# Editing a helical minibinder against a Nocardia DUF6630 protein

The target was a DUF6630 domain-containing protein from Nocardia, and the sequence used may represent just one domain of it.

Target sequence: MLDTQPTVQALADIAELVAPGSTVVRRRLAEAVGDHDLGEETAAAEVLLAALYDENGALEQAGMVWCDWGSEPAEIRDDLVQLPSCPGALDWGWVDQFDEDDWDPDDIDSFLRPLAARCRELGVALITLDIEADGYGLGFVPAEHGDRVAELARIARCDLRVVAP

Its site consisted mostly of acidic loops. One stretch ran from Trp66 to Glu75, with Trp69 near its start, another covered Glu100 to Asp106, and a third included Ala133 and Asp134. The binder, an 88-residue miniprotein, faced them with its first two helices.

Starting binder: GLSRFEALLLVLKGARRIYREQKERIEELSRRFPSRENQERLDEDLRFMRREVRRIRKLAKADPFDLPFHERELRRFRERMERRLRRF

In silico complex, binder last:
């Protein structure tokens, strides 16, 4: 309880896997750790999001995008393609087939699962971060690191998951 | 004060709650009234509901801090859905 060092180290390791070599992300992580009480239930996930995403920053320096509850597939695509970690070979043509009026905002999995499957074909895992708000973070890691990310998330008590196709 | 991010999430939380409530009512009505005509009407109600969510979300993203306005829009959203579904 009083020793949060394993949690802080796990969050740092996740951030490095999601945004390798980013001095911007490392700096934001250190600041976020100082700004939160890691004993609180959602604090680890909030710290990780604050490190990987800045609402006022450039997505080219980010490790994740933020998707609110009402975000639509094309909107999510437009953000994800800006991330350095987004696979260049990823095909997005299927996204144009989503009809806005037939899109159910509570059925985000109908978008995320096909996306995760396409990422897997390219050796990439799609990851989600839940901070118990009406939204989630999305990012990418090499598929070989998916199990390591899941293990680190458990250590940090952070709701970070690899999306299953 | 609330950040822009926090204010937006408050509005979206309200919209999500209404969406789920009304979707559950649509699903119940769909089970009770299986005729093709009623199914087509309920599909239109669902599409209308989704358009309302998009409209509210767009307004909230433009200025999330006008909370009285957004509370009125959320109340109107619920009232419009209740009126449409009462016709069954």
């Amino acid at each position: 309880m009083l020793d949060t060092q394993p949690t802080v180290q796990a969050l740092a390791d996740i951030a490095e896997l999601v945004a390798p070599g980013s001095t911007v992300v490392r700096r934001r992580l250190a600041e976020a750790v100082g700004d939160h009480d890691l004993g609180e239930e959602t604090a680890a996930a909030e710290v990780l999001l604050a490190a990987l995403y800045d609402e006022n920053g450039a997505l080219e320096q980010a490790g994740m995008v933020w998707c609110d509850w009402g975000s639509e597939p094309a909107e999510i695509r437009d953000d994800l393609v800006q991330l350095p970690s987004c696979p260049g070979a990823l095909d997005w043509g299927w996204v144009d087939q989503f009809d806005e009026d037939d899109w159910d905002p509570d059925d985000i999995d109908s978008f995320l699962r096909p996306l995760a499957a396409r990422c897997r074909e390219l050796g990439v895992a799609l990851i989600t971060l839940d901070i118990e708000a009406d939204g989630y973070g999305l990012g990418f890691v090499p598929a070989e690191h998916g199990d390591r990310v899941a293990e680190l998330a458990r250590i940090a008590r952070c709701d970070l998951r690899v999306v299953a196709p | 004060g609330l950040s822009r991010f926090e204010a937006l999430l408050l509005v979206l939380k309200g919209a999500r709650r209404i969406y789920r409530e009304q979707k559950e009512r649509i699903e119940e009505l769909s089970r009770r009234f299986p005729s093709r005509e009623n199914q087509e009407r309920l599909d239109e109600d669902l599409r209308f509901m989704r358009r309302e969510v998009r409209r509210i979300r767009k307004l909230a993203k433009a200025d999330p801090f006008d909370l009285p306005f957004h509370e009125r829009e959320l109340r109107r959203f619920r009232e419009r859905m209740e009126r449409r579904l009462r016709r069954f």

All structures and outcomes here came from prediction rather than measurement, so real binding may differ. Each variant was compared with the baseline, meaning the best design up to that point.

## A15K and K61R

Binder Ala15, in helix 1, only grazed the target's Trp69, while Lys61, in helix 2, formed a salt bridge with the target's Glu75. With A15K and K61R, the binder was predicted to bind less strongly.

Lys15 rested against Trp69, Arg61 switched to the target's Asp68, and binder Arg16 lost its bridge to the target's Asp106. Rearranged charge pairs may have been costly, but neither replacement was tested alone.

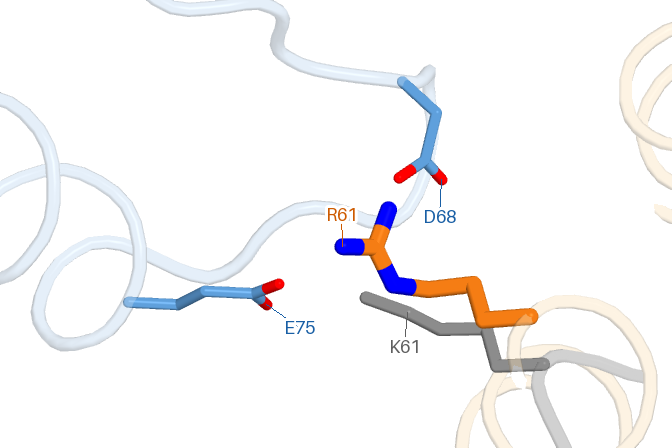
K61R beside target Asp68 and Glu75, with the old side chain in gray, the new one in orange and target residues in blue. These views use one predicted model apiece and draw its polar contacts as dashes; a bond that most other predictions lack is treated as absent in the text.

## Y19F and R57K

Binder Tyr19, in helix 1, lay against the target's Trp69, Asp104, Pro105 and Asp106, hydrogen bonding to Asp104. Arg57, in helix 2, bridged to the target's Asp68 and Glu75 and hydrogen bonded to Ser71. The binder with Y19F and R57K was a far weaker predicted hit than the baseline.

Phe19 gave up the hydrogen bond and the Asp106 contact. Lys57 kept its bridges but traded Ser71 for the Gly70 backbone. Binder Arg16, Arg47 and Arg50 each lost a salt bridge, though Arg50 found another. The cost may have come from this wider disturbance.

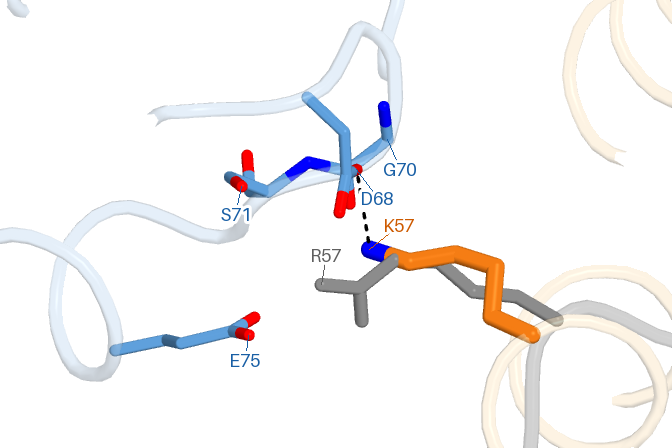
R57K with target Asp68, Gly70, Ser71 and Glu75.

## A15L

This variant changed only binder Ala15, whose methyl group scarcely reached the target's Trp69. Predicted engagement of the target intensified with A15L.

Leu15 packed against the tryptophan, probably because its longer, nonpolar side chain could cover ring surface that alanine left open. This design became the baseline.

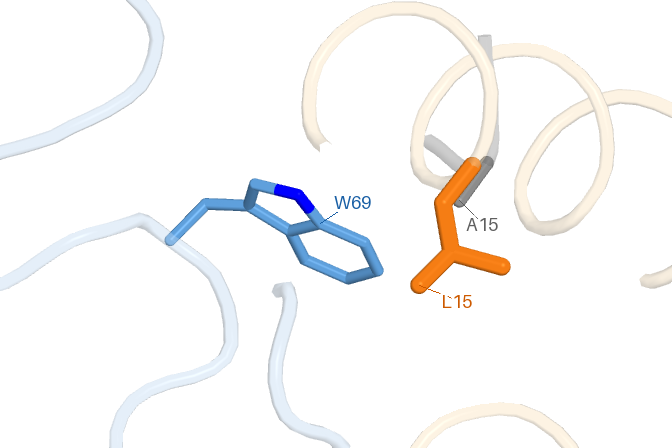
A15L next to target Trp69.

## R16K and Q22F

In helix 1, binder Arg16 touched the target's Trp69 and bridged to Asp106 and Asp134, while Gln22 had no lasting contact. The variant with R16K and Q22F was modelled to associate about as readily as the baseline.

Lys16 retained Trp69 and Asp134 but dropped Asp106, and Phe22 stayed off the target. Binder Phe5 and Leu9 picked up the target's Ile131 and Ala133, respectively. The Asp106 bridge appeared dispensable here, and the baseline stood.

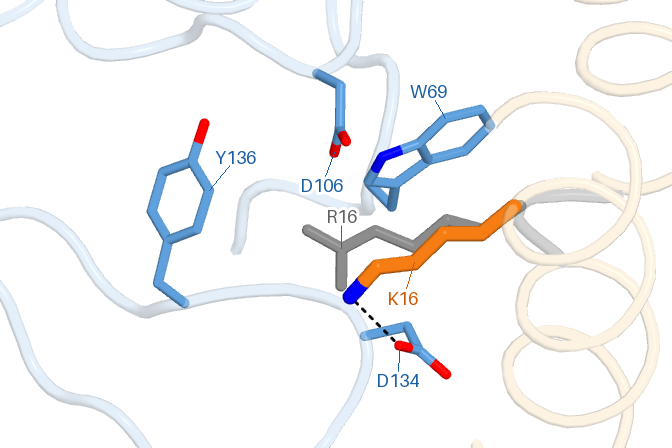
R16K among target Trp69, Asp106, Asp134 and Tyr136.

## F5V

Binder Phe5, early in helix 1, leaned on the target's Trp66. For F5V, expected binding was on par with the baseline's.

Val5 touched the target's Glu55 instead, and binder Leu9 gained contact with the target's Asp134. The aromatic pairing seemed replaceable, but valine was not carried forward.

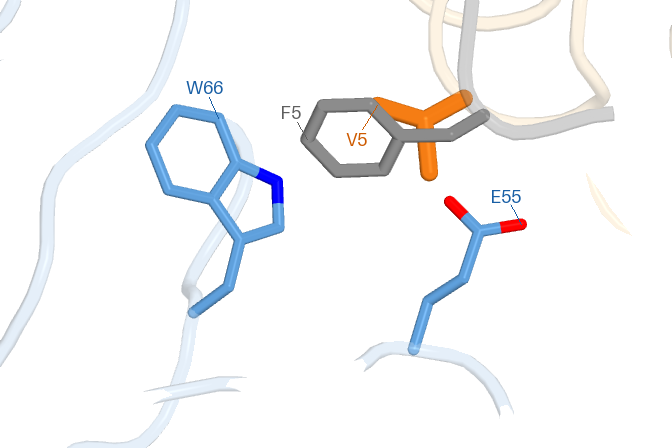
F5V near target Glu55 and Trp66.

## Y19M

Binder Tyr19 spanned the target's Trp69 and the Asp104 to Asp106 stretch. Here was the deal with Y19M: predicted binding stayed about the same.

Met19 held only Trp69 and Asp106. Binder Lys23 gained a bridge to the target's Asp106 as Arg50 lost its bridge to Asp104. A flexible, nonpolar chain apparently covered enough of the patch, though the baseline kept tyrosine.

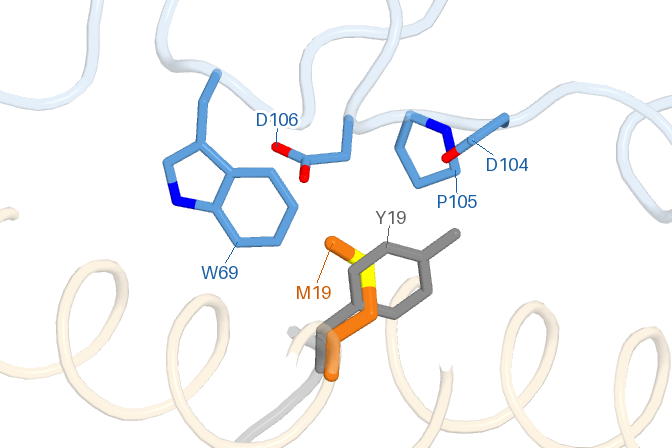
Y19M with target Trp69, Asp104, Pro105 and Asp106.

## R47K

In the baseline, binder Arg47 of helix 2 touched the target's Asp101 and bridged to Asp99 and Asp102. Edited by R47K, the binder was predicted to bind about as strongly.

Lys47 lost Asp99 but preserved the rest, suggesting that either positive side chain suited this acidic loop. Arginine stayed.

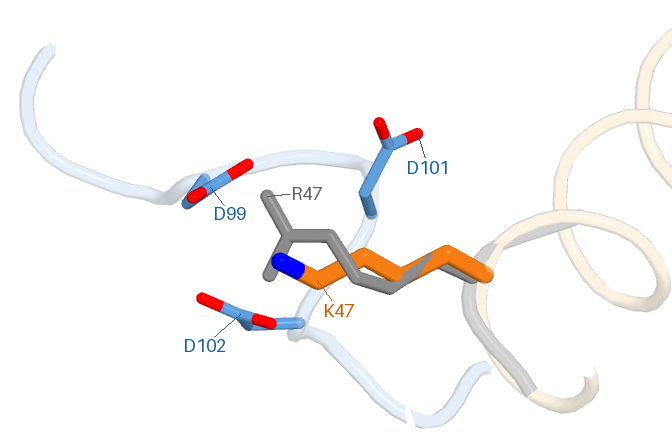
R47K beside target Asp99, Asp101 and Asp102.

## L15G

Binder Leu15 sat against the target's Trp69. With L15G, the binder came out as a weaker predicted hit.

Gly15 hardly reached the ring. Lost nonpolar contact was the likely cause, mirroring the gain from alanine to leucine, and glycine's tendency to loosen helices may have added to it.

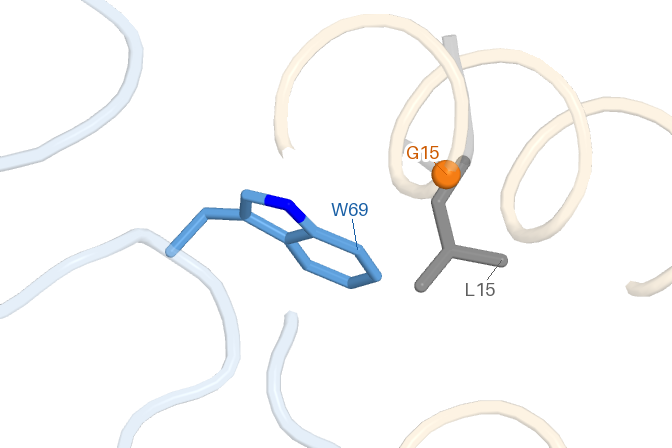
L15G next to target Trp69.

## R36P and H70L

Neither binder Arg36, in helix 2, nor His70, in helix 3, made steady contact with the target. Modelled engagement waned with R36P and H70L.

The new residues made none either, so contacts did not explain the result. Proline can disturb a helix, but its effect could not be separated from the leucine's.

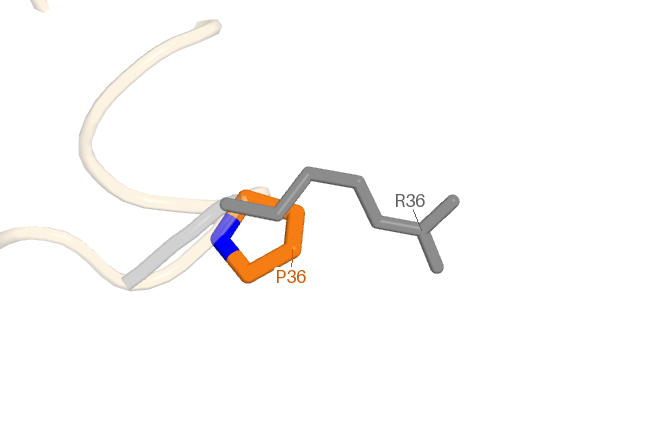
R36P, with no target residue close enough to be drawn.

## R57Q

Binder Arg57 bridged to the target's Asp68 and Glu75 and hydrogen bonded to Ser71 and the Gly70 backbone. The R57Q variant was predicted to associate about as readily as the baseline.

Gln57 lost the bridges but hydrogen bonded to Ser71 and the Trp69 backbone. Binder Lys58 reached the target's Glu72, and Leu9 settled against Ala133 and Asp134, perhaps compensating. Charge at position 57 thus seemed optional, although arginine remained.

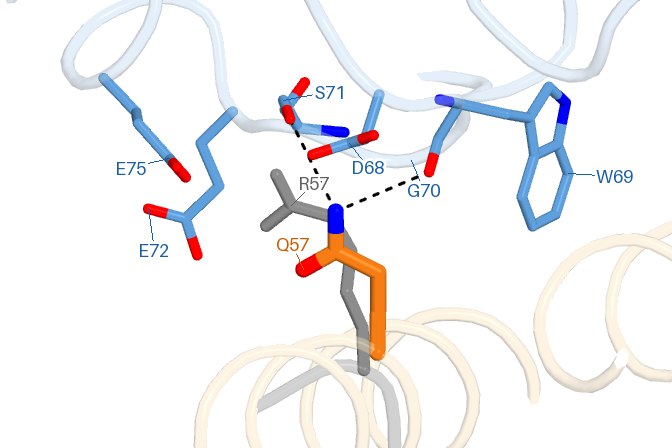
R57Q among target Asp68, Trp69, Gly70, Ser71, Glu72 and Glu75.

## L9K and A62Q

Binder Leu9, in helix 1, just brushed the target's Trp66 and Ala133, and Ala62, in helix 2, had no stable contact. For L9K with A62Q, expected binding matched the baseline's.

Lys9 packed against Ala133, presumably through its hydrocarbon stem, but formed no salt bridge. Gln62 remained clear of the target, and neither replacement was kept.

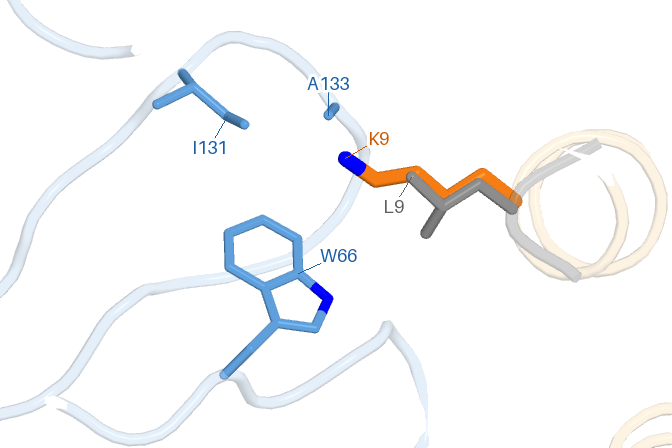
L9K near target Trp66, Ile131 and Ala133.

## Y19F

Binder Tyr19 offered its ring to the target's Trp69 and Pro105 and its hydroxyl to Asp104. As for Y19F alone, predicted binding was about the same, and the baseline held.

Phe19 touched only Trp69 and Pro105. Binder Lys23 took over a bridge to the target's Asp106 as Arg16 let go. The hydroxyl looked unnecessary, so the earlier large drop may have reflected R57K, the combination, or the absence of Leu15 at that stage.

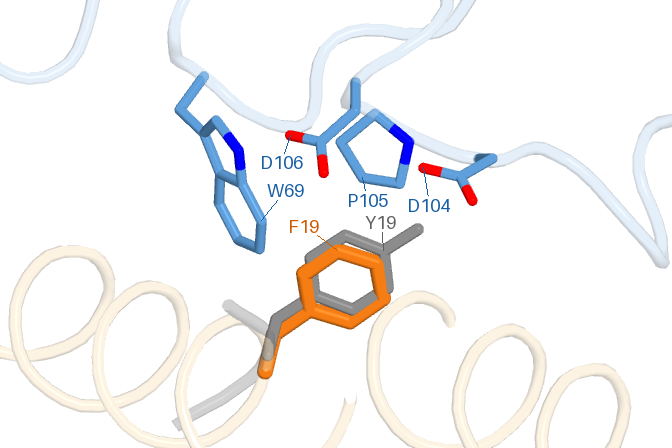
Y19F with target Trp69, Asp104, Pro105 and Asp106.

## L9I and Y19W

Binder Leu9 skimmed the target's Trp66 and Ala133, while Tyr19 covered Trp69 and Asp104 through Asp106. Edited by L9I and Y19W, the binder was predicted to bind more strongly.

Ile9 packed against Ala133. Trp19 kept tyrosine's packing partners but hydrogen bonded to Asp106 rather than Asp104. Binder Lys23 bridged to Asp106 in place of Arg16 and Arg20, and Phe5 reached the target's Tyr53. The broader ring may have fitted the patch better, though isoleucine could also have contributed. Both replacements entered the baseline.

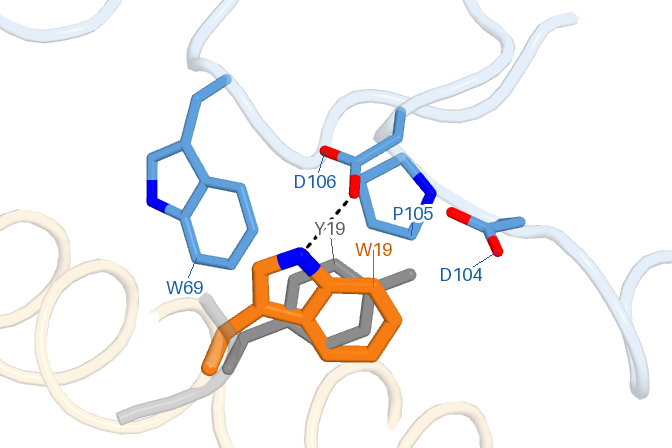
Y19W against target Trp69, Asp104, Pro105 and Asp106.

## F5L

Binder Phe5 now touched the target's Tyr53, Glu55 and Trp66, with a backbone hydrogen bond to Glu55. The F5L binder was a comparable predicted hit.

Leu5 preserved that bond and the Trp66 contact. As with valine, a smaller nonpolar residue appeared sufficient, and the baseline was unchanged.

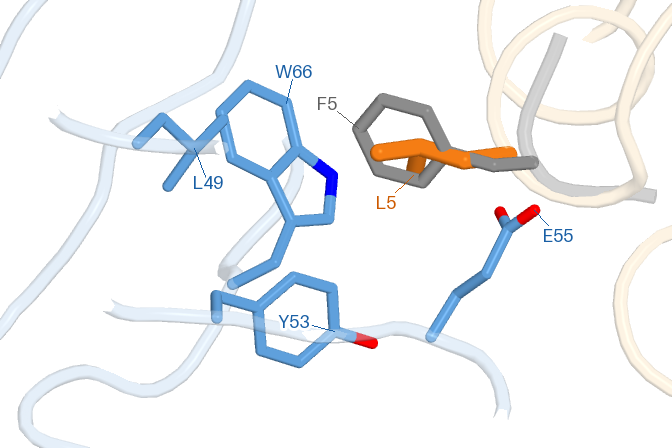
F5L near target Leu49, Tyr53, Glu55 and Trp66.

## W19Y and S35R

Binder Trp19 lay across the target's Trp69 and Asp104 to Asp106, hydrogen bonding to the last, while Ser35 sat in a loop without steady target contact. Predicted engagement waned with W19Y and S35R.

Tyr19 bonded to Asp104 again, binder Arg16 and Arg20 reclaimed the target's Asp106 from Lys23, and Arg50 lost its bridge to Asp102. Arg35 found no partner. Since Ile9 was still present, this pointed toward tryptophan mattering, although an indirect effect of S35R remained possible.

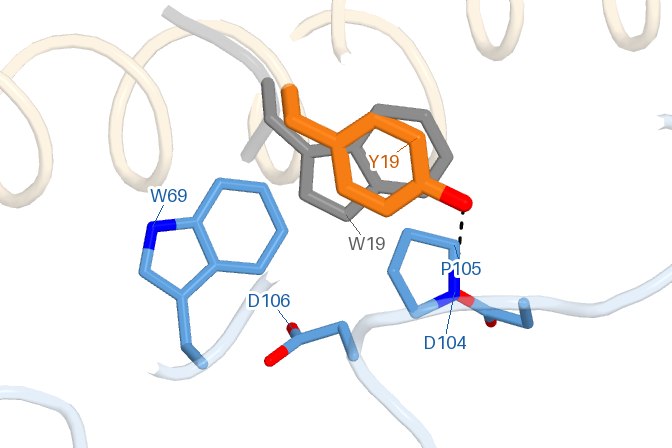
W19Y with target Trp69, Asp104, Pro105 and Asp106.

## The final design and what this target wants

The best design carried L9I, A15L and Y19W. It was predicted to bind far better than the start, with a confidently modelled interface.

Final binder: GLSRFEALILVLKGLRRIWREQKERIEELSRRFPSRENQERLDEDLRFMRREVRRIRKLAKADPFDLPFHERELRRFRERMERRLRRF

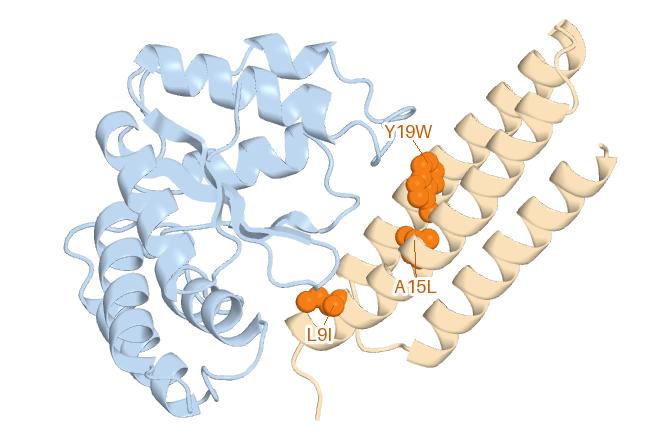
The whole final complex, with the target in pale blue, the binder in pale orange and side chains that differ from the start as orange spheres.

The predictions favored nonpolar cover for the target's Trp69, which binder Leu15, Trp19 and Val53 supplied alongside Arg16. Leucine at 15 had the clearest support. Tryptophan at 19, also bonding to the target's Asp106, was favored together with isoleucine at 9, while tyrosine, phenylalanine and methionine at 19 performed alike. Position 5 accepted each nonpolar residue tried.

Around this patch, the models placed positive side chains against the target's acids: binder Lys13 and Arg16 at Asp134, Lys23 and Arg50 along Asp102 to Asp106, Arg54 at Glu72, Glu100 and Asp101, and Arg57 and Lys61 at Glu75. Some bridges were expendable, since lysine served at 47 and glutamine at 57.

The predictions argued against small residues at 15 and against the pairs A15K with K61R, Y19F with R57K, R36P with H70L, and W19Y with S35R, without settling the blame within any pair.